The target was a PPOX class F420-dependent protein. Its binding site combined a histidine- and proline-bearing loop, the helices on either side of it, and a neighbouring set of strands bordered by basic residues.

Target sequence: MPRNYATADQVDLAQLLEFVTPRHRMVLTTFRADGRPQSSPVTGGVYDGKLVISTYPQRAKAANVRRSGTASVVVLSDDFNGPYVQVDGDAEVIDLPEAVEALVDYYRAIAGEHPDWDEYRQAMRDQGKCLIRVTPTRWGPVATGGFPPVDDPWGSPQRSEGEGRG

Starting minibinder, 89 residues: MDEKYIFRLLDESEEMLKSNASEKEVKEFLEKLFVEIKELSAELKAMESGKKPKDPEKIEKLRSYIKQLSRFFTQIHMDKLGFFDKNGN

The predicted pose of the binder on its target:
């Protein structure tokens, strides 16, 4: 059987957004007051060139973002062995009432049209939802795991060349 | 308006929330809800805009059914397809 070799493809912002837009399985990392990371699986999307994640204002990820203004997101493929990318960025929490329309945009980005937007908006208000929005500032290559590449089996460190100016 | 079908969808919605259905099964069921909600909404709009004769009893039923089905649609999507924050902190 041929070996599955690791790959790493450097991407610019447009290529990053093309990769991330159809991918909704993410791991969000935020930073506690002592600097330690907190990571959790989330469902996310892309709207207006930014990553968007719904949550609640009382959750640690929301508190961490309010304090630090930053977050890191690993965007996964549906196949665990598929390609992924890490995106670092400036992050903010959008609260109610402004969050209502941001949560509509979030839903559209992930699922498309809702059959009853008025009911959806009311559900978001009733649940007290908020939104984390991450503006990409730096990102890694689109990569897969695997054996070291034959041409460079001892591996040069992969450079992060996707740092964008958004 | 097919009330027997609507009641079946409401029952299936409750069963879906309790089930361990696959992502594919959840999406297929949500499509059934989507279609029915849009059909009922179109009928309600036709009555309210005057394209069909108004029937106050039917209008009230349509509003009630649309509300119930729409609540299940949002709830099932959030519970089964992972729109919830899974972090326990």
């Amino acid at each position: 059987m041929p070996r599955n070799y690791a790959t790493a493809d450097q991407v610019d912002l447009a290529q990053l957004l093309e990769f991330v837009t159809p991918r909704h399985r993410m791991v969000l990392t935020t930073f506690r007051a002592d600097g330690r990371p907190q990571s959790s699986p989330v469902t996310g999307g892309v709207y207006d060139g930014k990553l968007v994640i719904s949550t609640y204002p009382q959750r640690a990820k929301a508190a961490n973002v309010r304090r630090s203004g930053t977050a890191s997101v690993v965007v996964l493929s549906d196949d665990f062995n598929g390609p992924y990318v890490q995106v670092d960025g400036d992050a903010e929490v959008i609260d109610l009432p402004e969050a209502v329309e941001a949560l509509v945009d979030y839903y559209r980005a992930i699922a498309g049209e809702h059959p009853d937007w008025d009911e959806y908006r009311q559900a978001m208000r009733d649940q007290g939802k908020c939104l984390i929005r991450v503006t990409p500032t730096r990102w890694g290559p689109v990569a897969t795991g695997g054996f070291p590449p034959v041409d460079d089996p001892w591996g040069s460190p992969q450079r992060s060349e996707g740092e964008g100016r958004g | 308006m097919d009330e027997k079908y609507i009641f079946r969808l409401l029952d299936e919605s409750e069963e879906m929330l309790k089930s361990n259905a696959s992502e594919k099964e959840v999406k297929e069921f949500l499509e059934k809800l989507f279609v029915e909600i849009k059909e009922l909404s179109a009928e309600l709009k036709a009555m309210e805009s005057g394209k069909k004769p108004k029937d106050p009893e039917k209008i009230e039923k349509l509003r009630s059914y649309i509300k119930q089905l729409s609540r299940f649609f949002t709830q099932i999507h959030m519970d089964k397809l992972g729109f919830f924050d899974k972090n326990g902190n």

All structures and effects on binding described here were computed predictions, not measurements.

At the start, the binder's second and third helices gathered around target His114 and Pro115, while the following loop reached target Thr43 and Lys61. Each round made replacements in the current lead, the best design up to that point.

## Round 1: K38E

K38E, in the second helix, decreased predicted affinity. Binder Lys38 had rested against target Pro115, whereas glutamate found no lasting partner. Lysine's longer hydrocarbon stem probably suited the proline ring better, and a negative charge may have been unwelcome near target Glu113 and Asp116.

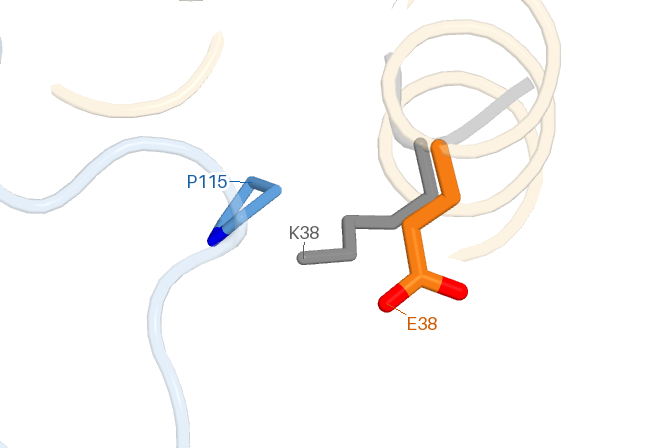
K38E beside target Pro115, with the old side chain gray, the new one orange and target residues blue. Each close-up shows one of several predicted models, with close polar atoms joined by dashes; the description keeps to bonds found in a majority of the models.

## Round 2: F84G

The loop replacement F84G increased predicted affinity and became the current lead. Phenylalanine had only grazed target Tyr56, and glycine likewise brushed Tyr56 and Lys129. A backbone hydrogen bond to target Thr43 passed from binder Gly82 to Leu81, suggesting that a more flexible loop could settle more comfortably.

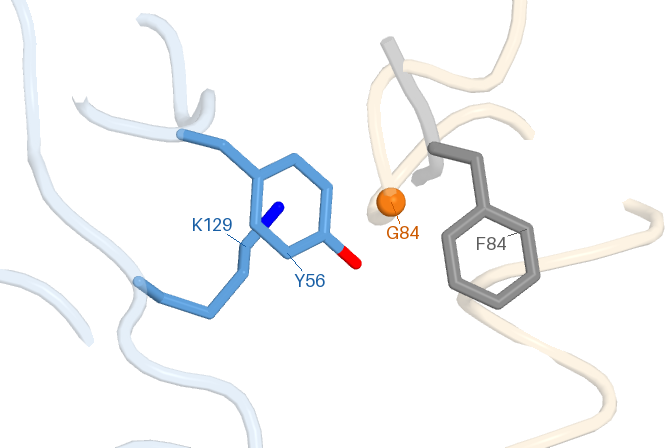
F84G with target Tyr56 and Lys129.

## Round 3: M78I and D85T

With M78I in the third helix and D85T in the loop, predicted affinity decreased. Binder Asp85 had formed salt bridges with target Arg59 and Lys61 and a hydrogen bond with Thr55; neutral threonine kept none. Isoleucine gave up methionine's contact with target Met124, and the binder shifted. Either loss could have contributed.

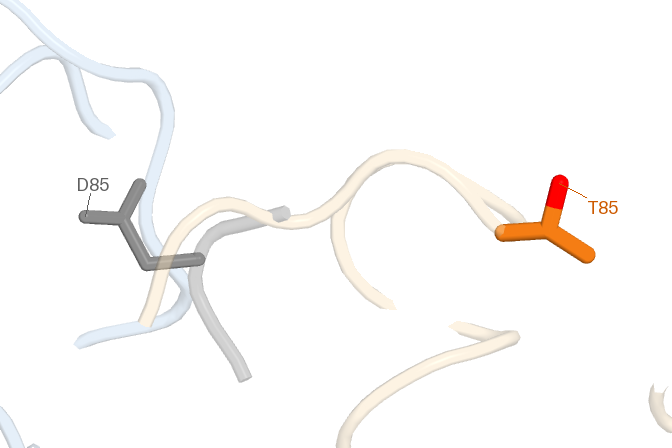
D85T, with the old binder laid onto the new pose.

## Round 4: F34L and I37M

Pairing F34L with I37M sharply decreased predicted affinity. Both original second-helix residues had leaned on target Pro115, and the variant could not be placed reliably. Since both replacements were hydrophobic, shape seemed to matter at one or both positions.

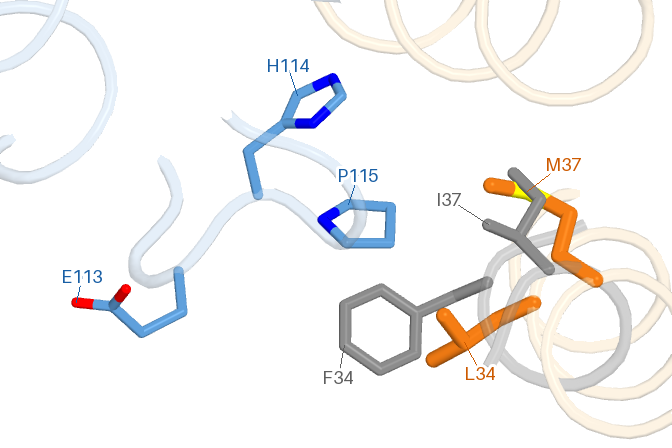
F34L and I37M with target Glu113, His114 and Pro115.

## Round 5: F73Q and T74L

F73Q and T74L, in the third helix, brought a large decrease in predicted affinity. Binder Phe73 had covered target His114 and Pro115, while Thr74 hydrogen-bonded to target His114 and Glu119. Both an aromatic face and a hydroxyl were removed, and no dependable binding arrangement emerged.

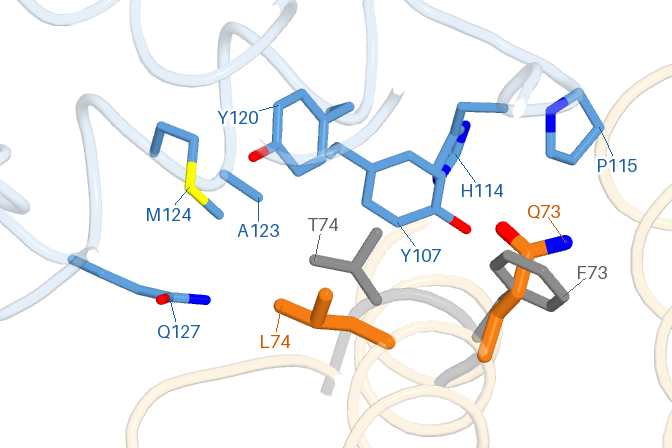
F73Q and T74L amid target residues including Tyr107, His114, Pro115 and Tyr120.

## Round 6: S70L and F83L

After S70L and F83L, predicted affinity decreased steeply. In the third helix, leucine could not keep serine's hydrogen bond to target Asp116. In the loop, Leu83 still met target Tyr106, Tyr107 and Ile110, but lost phenylalanine's contacts with Thr43 and Ala111 and the backbone bonds to Ser54 and Lys129.

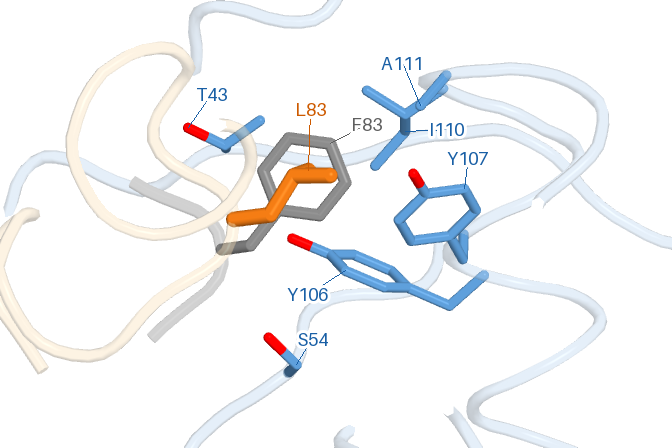
F83L with target Thr43, Ser54, Tyr106, Tyr107, Ile110 and Ala111.

## Round 7: F83A

F83A alone decreased predicted affinity. Of the largely hydrophobic target patch that had held the ring, alanine reached only Ile110, presumably because a methyl group was too small. The binder shifted, breaking its Glu23 salt bridge to target Arg25 and its Ser70 bond to target Asp116.

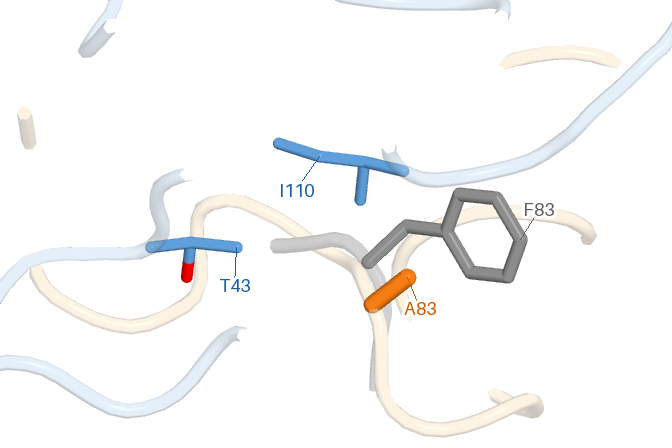
F83A with target Thr43 and Ile110, the old binder overlaid on the new pose.

## Round 8: F83V

F83V greatly decreased predicted affinity. Valine retained only target Tyr106, and backbone bonds along the binder loop were lost or rearranged. Because the smaller alanine had cost less, size alone was no explanation; valine's branching next to the backbone may have constrained the loop.

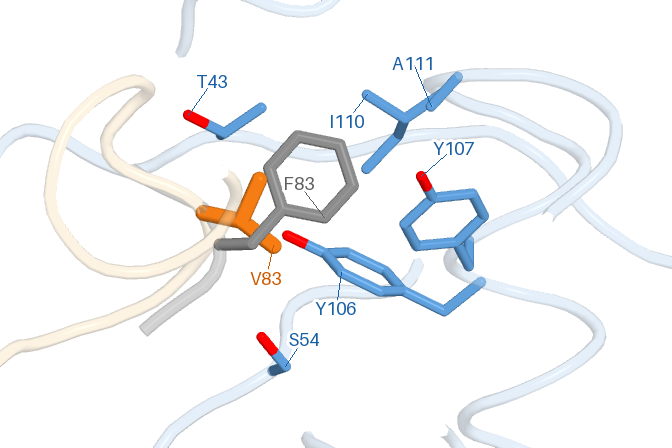
F83V with target Thr43, Ser54, Tyr106, Tyr107, Ile110 and Ala111.

## Round 9: F73H

Exchanging one ring for another through F73H decreased predicted affinity. Histidine stayed against target Pro115 but hydrogen-bonded to His114 instead of packing against it. The polar bond apparently did not repay the lost nonpolar contact.

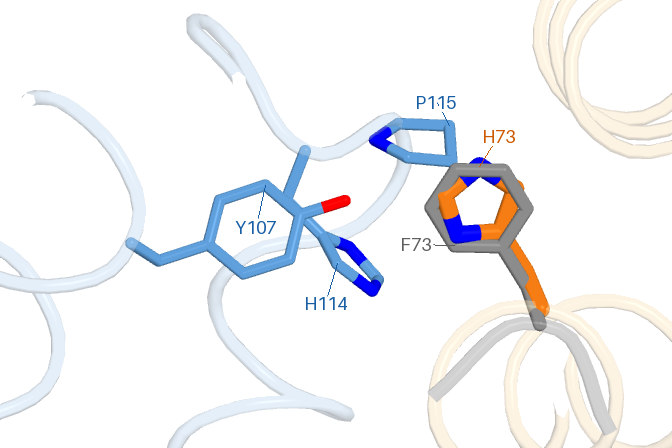
F73H with target Tyr107, His114 and Pro115.

## Round 10: F34R and F83P

F34R with F83P caused a large decrease in predicted affinity. Binder Arg34 kept contact with target Pro115 and added a hydrogen bond to the backbone of Glu113. Binder Pro83, however, touched only target Thr43 and made no backbone bonds to the target. Proline's rigidity and missing amide hydrogen were plausible causes, though not tested separately.

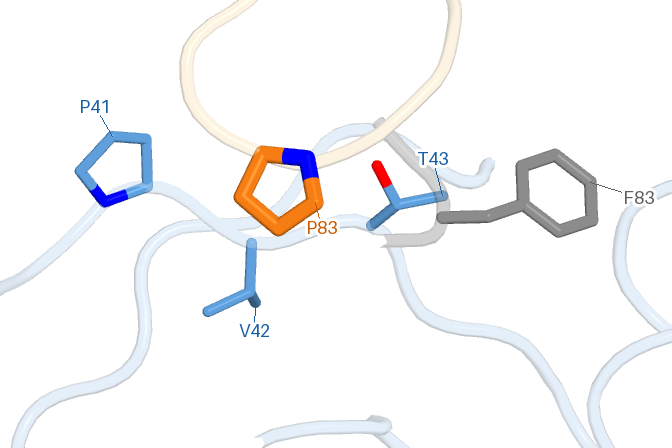
F83P with target Pro41, Val42 and Thr43, the old binder overlaid on the new pose.

## Round 11: K38V and G82N

When K38V and G82N were combined, predicted affinity decreased sharply. The binder's placement became uncertain, leaving no new contacts to interpret. Valine may have lacked lysine's reach to target Pro115, or asparagine may have restricted the loop where glycine had skimmed target Thr43 and Tyr106.

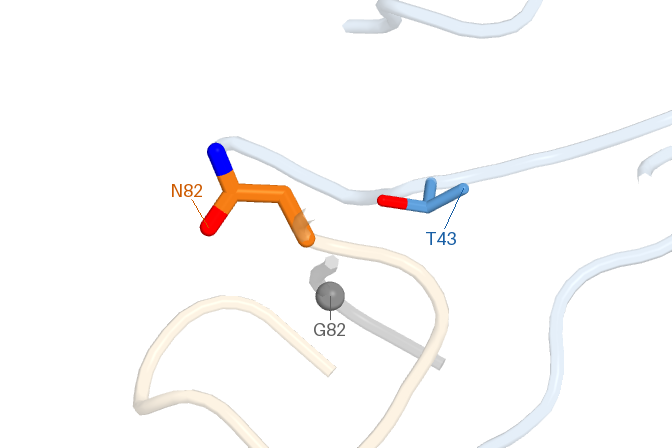
G82N beside target Thr43.

## Round 12: F7K and F83R

F7K and F83R together increased predicted affinity, and both were carried forward. Binder position 7, in the first helix, had no lasting target contact before or after. Arg83 left phenylalanine's helical patch to lie along target Pro41 and Val42, pairing its backbone with that of Thr43. Arginine's long, unbranched stem may have suited this strand surface; it formed no salt bridge. Binder Phe34 and His77 also gained contacts, but neither replacement's contribution was isolated.

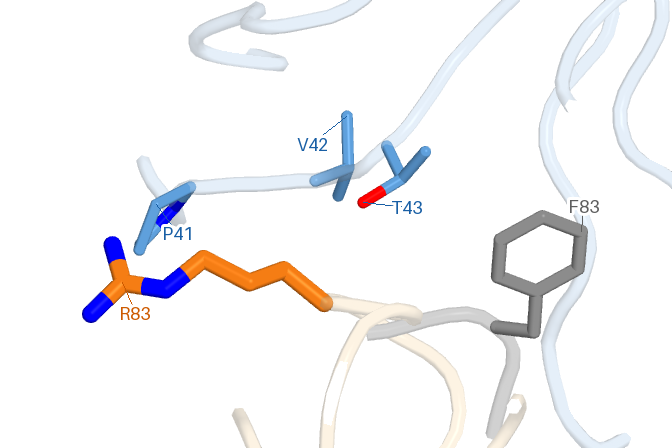
F83R with target Pro41, Val42 and Thr43, the old binder overlaid on the new pose.

## Round 13: K67R and S70T

The third-helix replacements K67R and S70T greatly decreased predicted affinity. Binder Arg67 turned a glancing contact with target Glu119 into a salt bridge, but Thr70 lost serine's bond to target Asp116. The binder shifted and lost its bridge to target Arg25, perhaps because threonine's extra methyl crowded the interface.

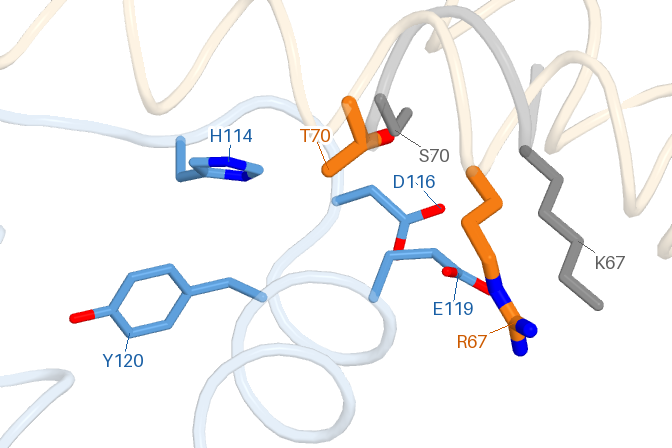
K67R and S70T with target His114, Asp116, Glu119 and Tyr120.

## Round 14: S70Y

With S70Y alone, predicted affinity decreased steeply. Tyrosine contacted target His114, Glu119, Tyr120 and Ala123, but in a different binding arrangement without the Asp116 bond. As the leucine and threonine variants had suggested, this position seemed to need a small hydrogen-bonding side chain.

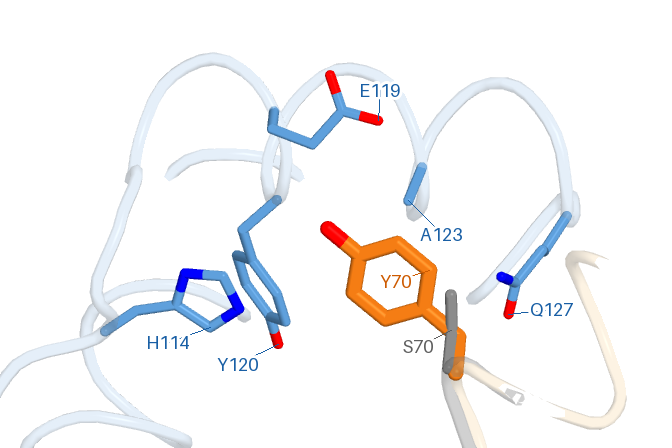
S70Y with target His114, Glu119, Tyr120 and Ala123, the old binder overlaid on the new pose.

## Round 15: F34Y and M78Q

Combining F34Y with M78Q increased predicted affinity, and this variant became the current lead. Binder Tyr34 kept a ring on target Pro115 while releasing Glu113 and His114. Binder Gln78 traded methionine's packing against target Met124, Gln127 and Lys129 for a hydrogen bond to Gln127. An amide plausibly suited that partly polar surface, although either replacement could have supplied the gain.

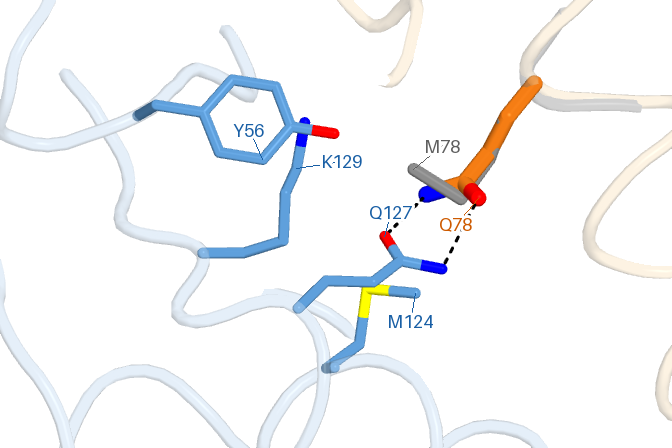
M78Q with target Tyr56, Met124, Gln127 and Lys129.

## Round 16: R71K and R83K

R71K and R83K left predicted affinity essentially unchanged and were not kept. In the third helix, Lys71 met target Glu119 more lightly than arginine had. Binder Lys83 lost target Pro41 but preserved the Val42 contact and Thr43 backbone bonds, suggesting that either long, basic side chain could serve.

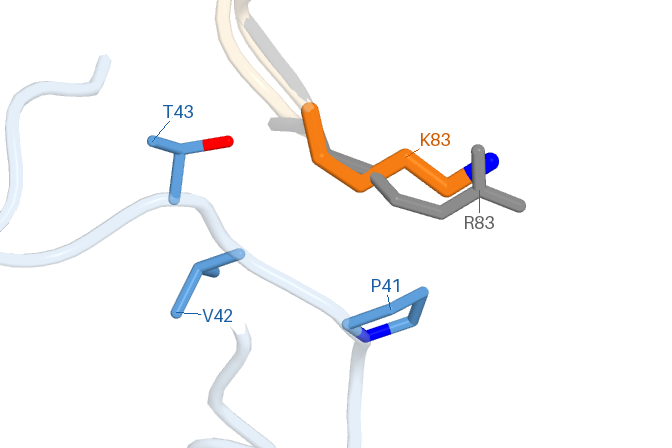
R83K with target Pro41, Val42 and Thr43.

## Round 17: E23Y and F73L

E23Y with F73L produced a large decrease in predicted affinity. In the second helix, tyrosine forfeited glutamate's salt bridge to target Arg25. Binder Leu73 still met target His114 and Pro115, but the binder shifted and lost hydrogen bonds to target Asp116 and Gln127. The missing charge, the missing phenyl ring or both could have been responsible.

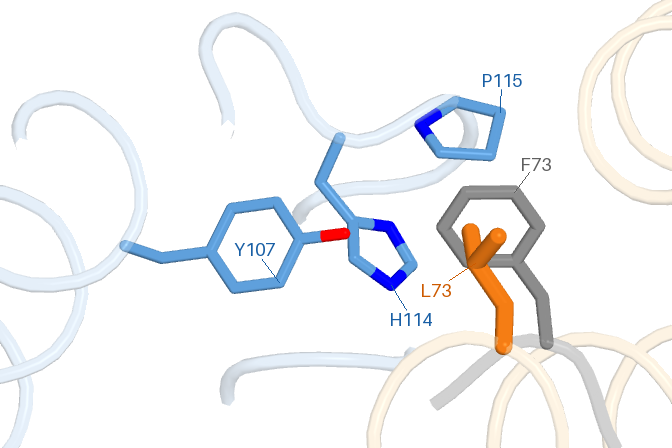
F73L with target Tyr107, His114 and Pro115.

## What the predictions favored

The best design came from round 15. It carried F7K, F34Y, M78Q, F83R and F84G, and had a confidently modelled interface and far higher predicted affinity than the start.

Final sequence: MDEKYIKRLLDESEEMLKSNASEKEVKEFLEKLYVEIKELSAELKAMESGKKPKDPEKIEKLRSYIKQLSRFFTQIHQDKLGRGDKNGN

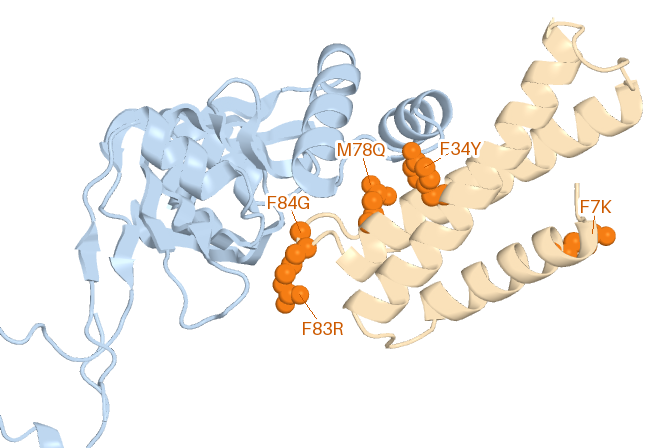
The final complex, with the target pale blue, the binder pale orange and side chains that differ from the start as orange spheres.

Around target His114 and Pro115, the predictions favored a closely fitted cover: aromatic rings at binder positions 34 and 73, supported by Ile37 and the stem of Lys38. Binder His77 lay against target Tyr107, Ile110 and Ala111. Polar partners surrounded this core, with binder Glu23, Ser70, Thr74 and Gln78 meeting target Arg25, Asp116, His114 and Gln127, respectively.

In the binder loop, they favored a long, basic residue at 83 with its backbone paired to target Thr43, glycine at 84, and aspartate at 85, whose salt bridge ultimately went to target Lys129.

Several of these preferences rested on paired replacements. The clearest things to avoid, each tested alone, were glutamate at binder position 38, a bulky ring at 70, a polar ring at 73, and short aliphatic side chains at 83.